Client: How can a small helical protein hold on to a site where greasy side chains sit among charged residues and loops? The target is the bacterial UPF0301 protein DBW60_04635, and the binder has 68 residues.

Target sequence: MKNLTNQIIIAMPHMQDDRFKKSVVLIFEHNMNGATGLIINKEIEKNISSKIINNLNENNDLEINSQIPMYFGGPLASERGLILHNSKGLAKDSIKIANELFLSSHINSIVKAEYMDKCNYKFMLGYAGWSSKQLDSEIENGDWIMQEAYSDFIFNKSGKQMWELAISSLGIEISDISTQGGIS

Starting binder: MSEPERLRDEHDRRIDRRFGLPPDDPPNWLQNIRRRRISPELLEAILEIADRHGASAEDFRAYMEARR

This is the structural model for those sequences.
């Protein structure tokens, strides 16, 4: 079975699950027990993200800018945050995903990333999960297309543009698929 | 998965393991929610995220019921 750890999967236009329609997902871990991933292209509305940041500030005596963008990482554990970023030295507990692409789970990473020059980052809430062989089956069924994770692609495209660009680069015509709900 | 609580606990443990964290010492990030220290404002924000982004509130309600 192909290991998708540290790769991107792109939702095909016929995806019917509202949680994953038009999503681009970074697979954080993929093994015999299942998979865990982060939706990287769905920004949370500012009025909602500001409430979350205000709660974080109160609970941790921090002054994070409440206007920084946050992203919906997936439908599981929306109270758990992760930071996707391109700075090797951002935090001691960062793990490497790919060249210039790292994950951190500590709240201090948000503070550091906000003030670091030339640090690109995405502040994620929640994650997506698949049970044993579930992602493998979805790929075999044609629900997802695989792509390598590139730091500049992840940090330099808007959320809607990211999905459209990924689908277009694979030669799939979005207008036909959106109108008919699938590829055939 | 038959129970949403088991599924999210499994994935939380995978994330903790990837970061080298002990299984019963969750990261210093919104972790108090798992210990029922969630404020009403944060709960409402989380439910609104699920509603607006196509996530099912049913899974979250099942999780909350399992913790009763």

Consultant: It has to cover nonpolar surface while giving partners to the polar groups that lose their water. All structures and binding effects here come from computation, not experiment. Each trial is compared with the parent sequence, meaning the best design up to that point.

Client: What does H11M/F19Y do in the binder's first helix?

Consultant: It is expected to hurt. Neither the start nor this variant can be placed reliably on the target, so contacts cannot explain why. The start remains the parent sequence.

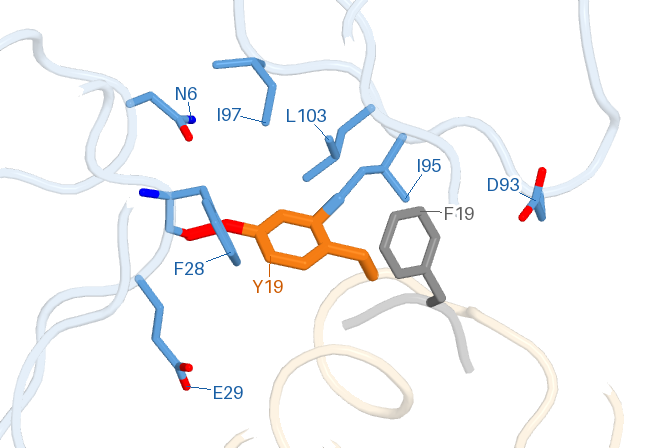
F19Y is shown with the old side chain in gray, the new one in orange, and target residues including F28, I95 and L103 in blue. The close-ups each come from a single predicted structure, whose polar contacts are dashed; the text counts only contacts that most of the models share.

Client: What about A50L, in the third helix?

Consultant: Predicted binding is greatly improved. The binder now has a defined position, with L50 against target P75. Leucine reaches farther than alanine, and covering the nonpolar proline ring plausibly helps seat the helix. A50L is carried forward.

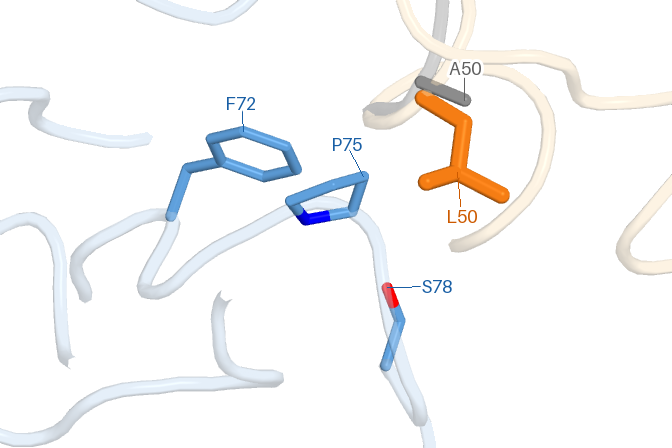
A50L is shown with target F72, P75 and S78.

Client: And D16N, in the first helix?

Consultant: It comes out ahead in the prediction. A salt bridge to target R80 becomes a hydrogen bond. Binder D12 already pairs with that arginine, so a neutral amide may keep the contact without crowding negative charges together. The parent sequence now carries D16N/A50L.

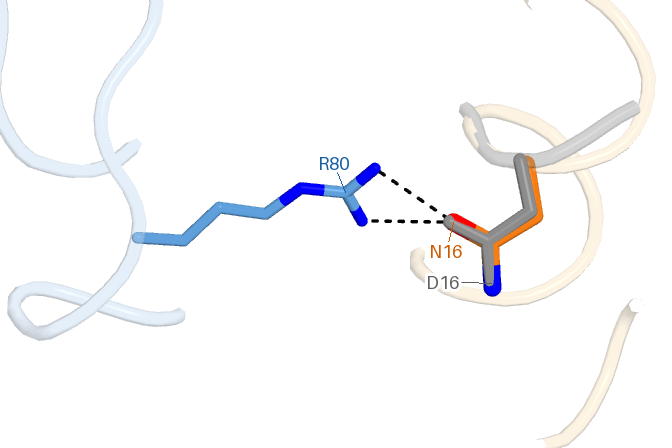
D16N is shown with target R80.

Client: How does I46V/R52E fare in the third helix?

Consultant: Predicted binding is essentially unchanged. Valine keeps target S78 but no longer reaches E79, which binder I38 also leaves. At position 52, a salt bridge to target E45 gives way to neighboring negative charges. These changes look unfavorable, so the contacts do not explain the tie. Neither edit is kept.

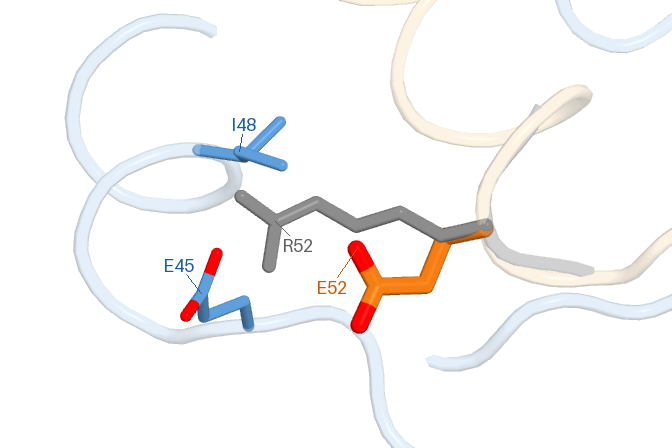
R52E is shown with target E45 and I48.

Client: What happens with R8K/W29Y?

Consultant: The pair scores below the parent sequence and is dropped. Lysine preserves the first helix's salt bridge to target E79. In the binder's loop, W29 lies among target residues including L82, I107 and F123, whereas tyrosine rests only against E79. Losing that nonpolar cover may matter, but the effects of the two edits cannot be separated.

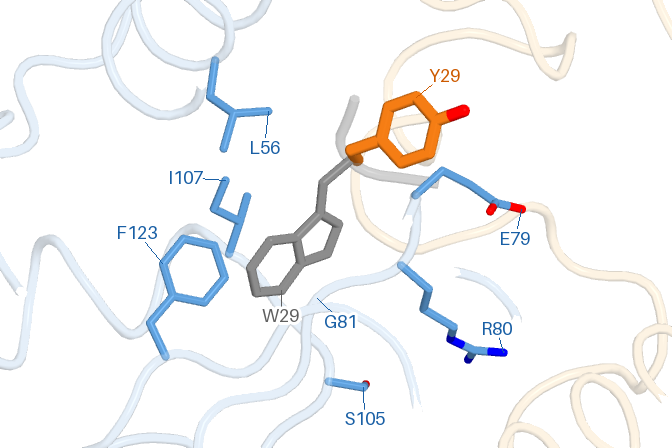
W29Y is shown with target residues including E79, I107 and F123.

Client: What about F19M, in the first helix?

Consultant: It scores about level and is not adopted. Methionine loses target L82 but still covers I95, L103, S104 and S105. A flexible nonpolar chain seems able to stand in for the ring on this patch.

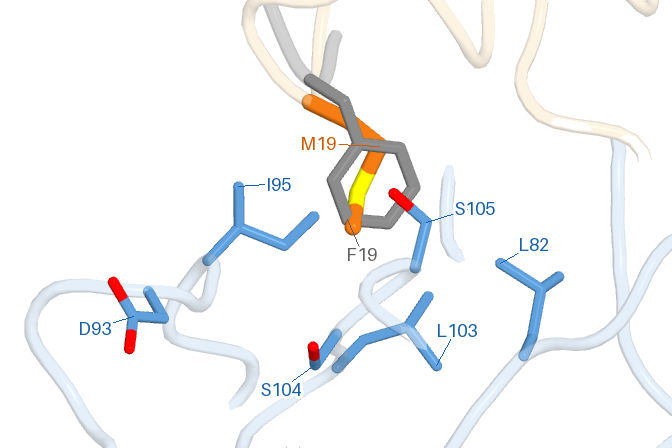
F19M is shown with target residues including L82, I95 and L103.

Client: And H53F, in the third helix?

Consultant: Predicted binding stays about the same. Histidine already meets target F72, and phenylalanine adds K42 and I44. The wider contact brings no evident benefit, so the binder keeps H53.

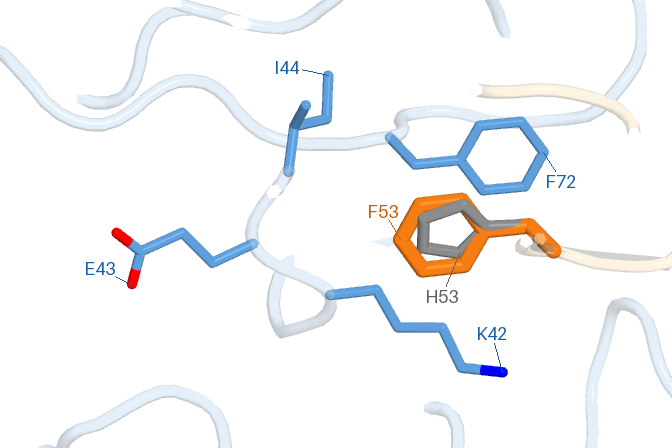
H53F is shown with target K42, E43, I44 and F72.

Client: What does M1R/I49W do?

Consultant: This variant is expected to be a much weaker binder. The terminal methionine lies against target M15, D17 and F20, while arginine finds no lasting partner. In the third helix, tryptophan retains target I44, I48 and F72 and adds a hydrogen bond to E45, but binder L30 and A45 lose target I52. The lost terminal contact, the added bulk or both could be responsible. Neither edit stays.

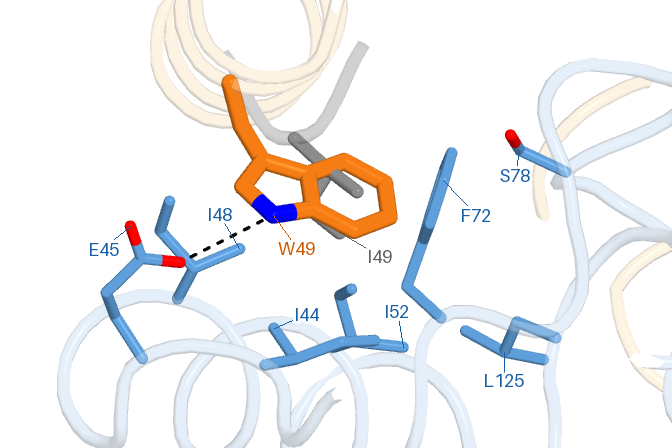
I49W is shown with target residues including I44, E45, I48 and F72.

Client: How about R8W?

Consultant: Predicted binding is reduced. Arginine touches target A77 and forms a salt bridge with E79, whereas tryptophan leans on L76 instead. Although binder Y63 picks up target A77 and E79, that apparently does not replace the charge pair. The binder keeps R8.

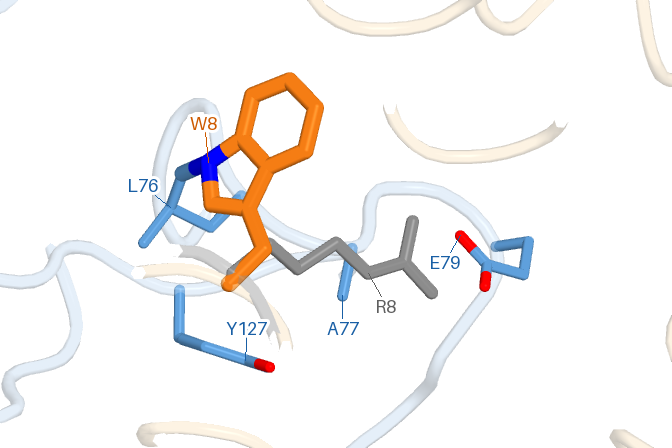
R8W is shown with target L76, A77, E79 and Y127.

Client: And L21S, in the loop after the first helix?

Consultant: It comes out far behind in the prediction and is discarded. Leucine only grazes target R80 and S105, and serine has no persistent contact. Yet the binder shifts, with its R8 losing target A77 and E79, and its H11 no longer resting on target Y127. Leucine may support the binder's own shape, since its direct contacts hardly explain such a loss.

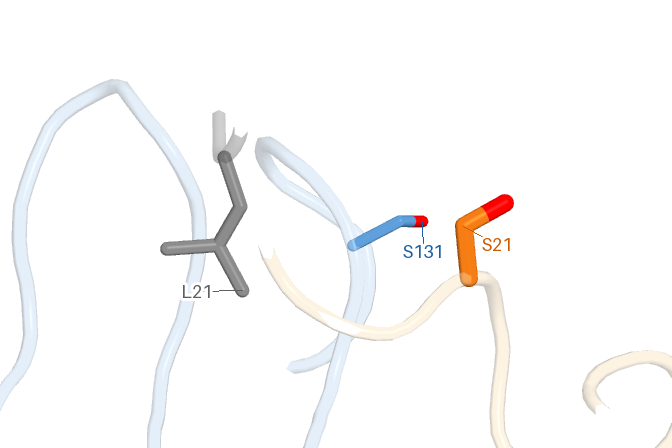
L21S is shown with target S131, with the old binder laid onto the new pose.

Client: What comes of R8Y/H53P?

Consultant: It scores far below the parent sequence, which stays in place. The variant has no reliable docking position. Tyrosine removes the charge that pairs with target E79, and proline may distort the third helix where histidine meets target F72. Either could contribute.

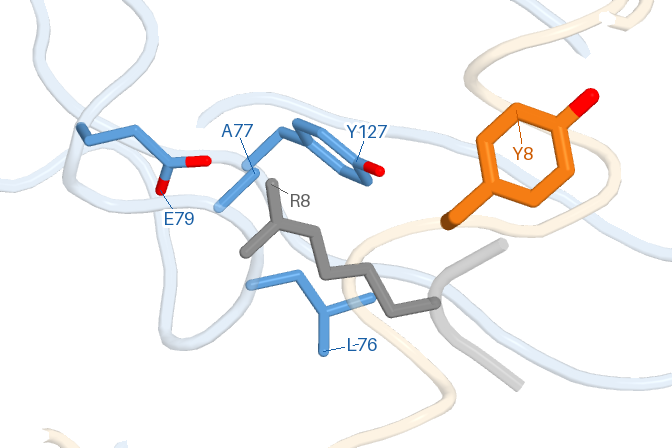
R8Y is shown with target L76, A77, E79 and Y127, with the variant laid onto the earlier design's pose.

Client: What about S2Y, near the binder's N-terminus?

Consultant: Predicted binding is roughly unchanged. Serine's hydrogen bond to the backbone of target G129 is exchanged for tyrosine's contact with R19 and P75. This looks like an even trade, and the edit is not kept.

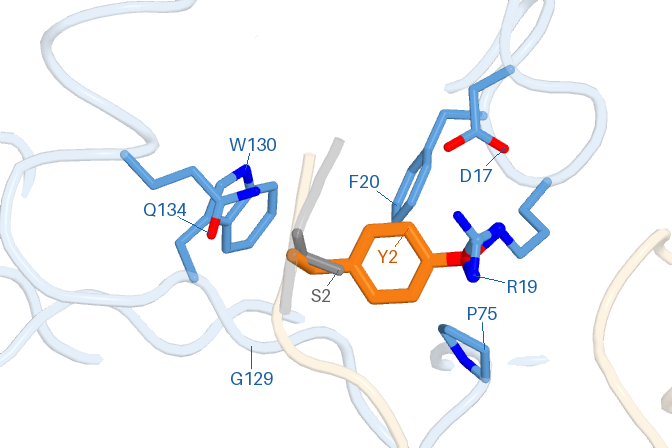
S2Y is shown with target residues including R19, P75 and G129.

Client: And A45L, in the third helix?

Consultant: It comes out about even in the prediction. Alanine touches target I52, and leucine extends to I48 and K51 as well. There seems to be room for bulk but little reward, so alanine stays.

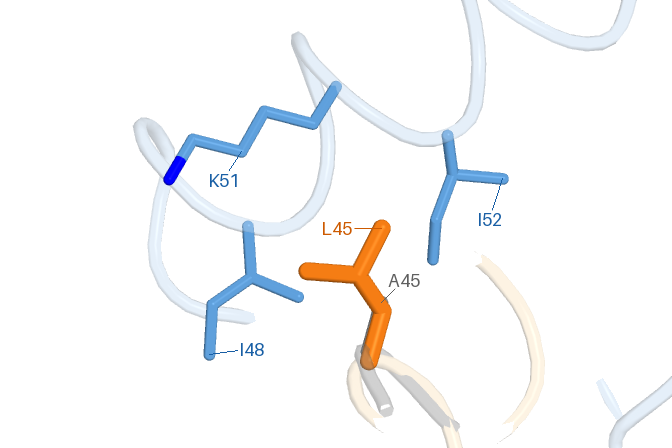
A45L is shown with target I48, K51 and I52.

Client: How does D12L fare in the first helix?

Consultant: It is expected to hurt. Aspartate forms a salt bridge with target R80 and a side-chain hydrogen bond with Y127. Leucine retains only the backbone hydrogen bond to Y127, and binder R8 loses target A77 and E79 too. The carboxylate probably organizes this polar cluster, and it stays.

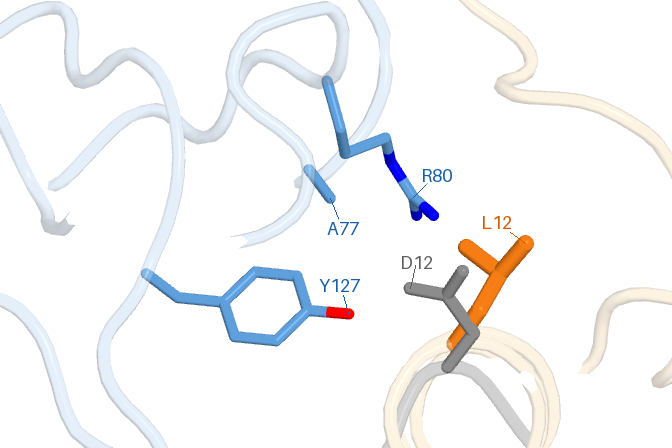
D12L is shown with target A77, R80 and Y127.

Client: What does N28A do in the binder's loop?

Consultant: It scores about the same as the parent sequence and is set aside. Asparagine rests against target E79, while alanine merely brushes it, suggesting that this contact contributes little.

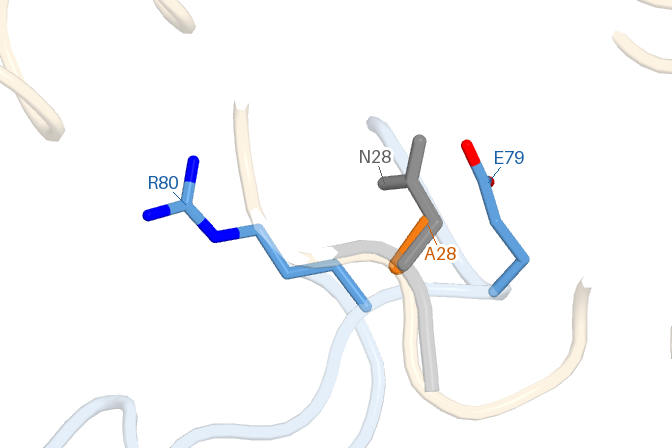
N28A is shown with target E79 and R80.

Client: And E3T/L30W?

Consultant: Predicted binding is nearly unchanged. In the first helix, threonine gives up glutamate's contact with target S131. In the loop, leucine meets target I52, L56 and L125 and bonds backbone to backbone with E79, while tryptophan lies against E79 and R80. The contacts do not explain why this rearrangement costs so little. Neither edit is kept.

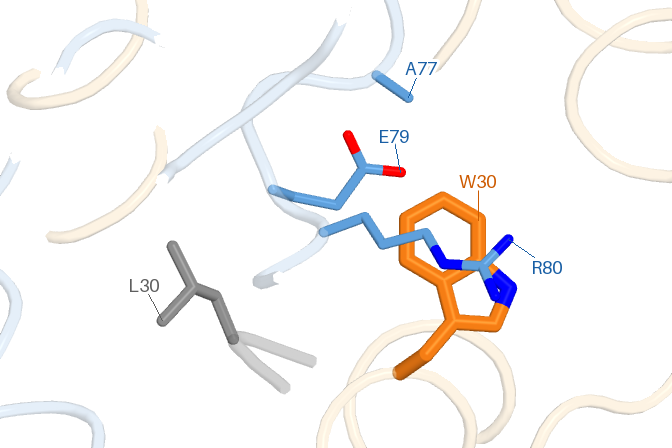
L30W is shown with target A77, E79 and R80, with the old binder laid onto the new pose.

Client: What happens with L50A/A55T?

Consultant: Predicted binding is sharply reduced, and both edits are dropped. Alanine at 50 no longer reaches target P75. In the following loop, threonine at 55 keeps target P75 but loses R19. This agrees with the earlier gain from A50L, although A55T may share the blame.

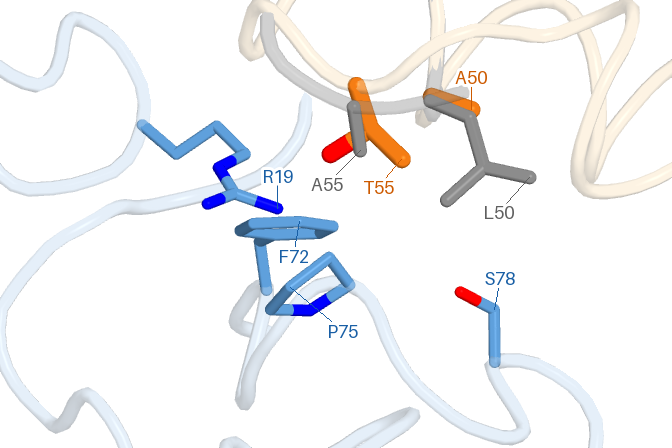
L50A/A55T is shown with target R19, F72, P75 and S78.

Client: What about P4Y/W29Y?

Consultant: This variant is expected to be a stronger binder, and both edits are carried forward. In the first helix, proline only skims target L76, while tyrosine lies against it and hydrogen-bonds to the backbone of A77. Binder H11 also gains contacts with target T36 and the W130 backbone. Binder Y29 leaves tryptophan's largely nonpolar surroundings for target E79 and R80. Since W29Y also appears in a losing pair, P4Y is a tempting explanation, but no trial isolates either edit.

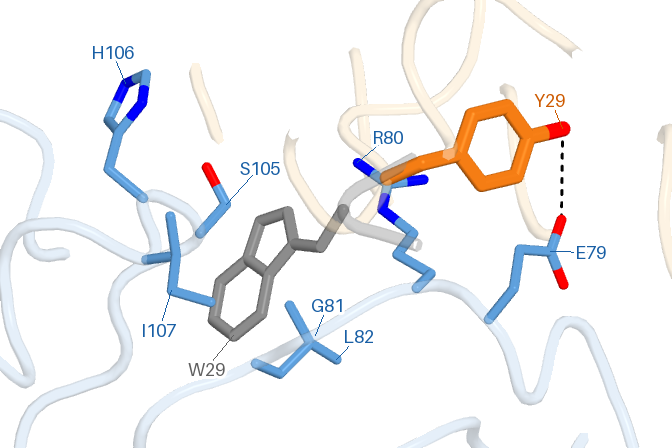
W29Y is shown with target residues including E79, R80, L82 and I107.

Client: Which design is best overall?

Consultant: The one carrying P4Y/D16N/W29Y/A50L. It comes out far ahead of the start in the prediction, with a confidently modelled interface.

Its sequence is: MSEYERLRDEHDRRINRRFGLPPDDPPNYLQNIRRRRISPELLEAILEILDRHGASAEDFRAYMEARR

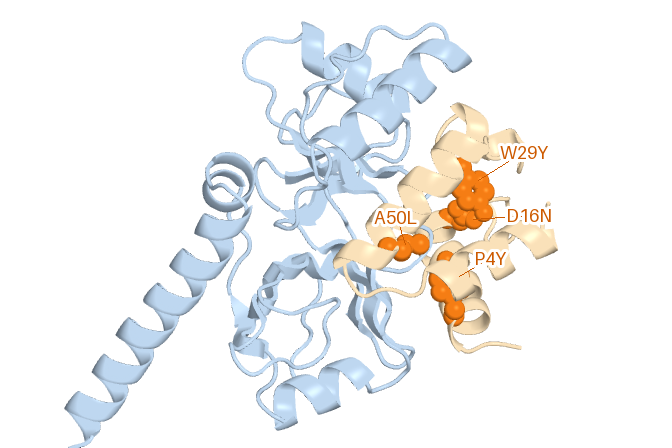
The whole final complex is shown with the target in pale blue, the binder in pale orange, and side chains that differ from the start as orange spheres.

Client: So what does this target want from a binder?

Consultant: The predictions favor a first helix that matches the target's polar groups: a positive side chain at binder position 8 for target E79, aspartate at 12 for target R80 and Y127, and a neutral amide at 16 beside R80. Binder H11 adds hydrogen bonds nearby, while phenylalanine or methionine at 19 covers target I95 and L103.

In the third helix, they favor leucine over alanine at 50. That edit gives the clearest single gain, although its contact with target P75 is not evident in the final model. Binder I49 covers target I44, I48 and F72, and L30 in the loop covers target L56, F123 and L125. Tyrosines at binder positions 4 and 29 are supported only as a pair.

The predictions argue against replacing the binder's charges at 8 or 12 with greasy side chains, or its leucine at 21 with serine. Proline at 53 and M1R/I49W also warrant caution, though that evidence comes from combined edits. Extra bulk at 2, 45 or 53 widens contact without improving predicted binding.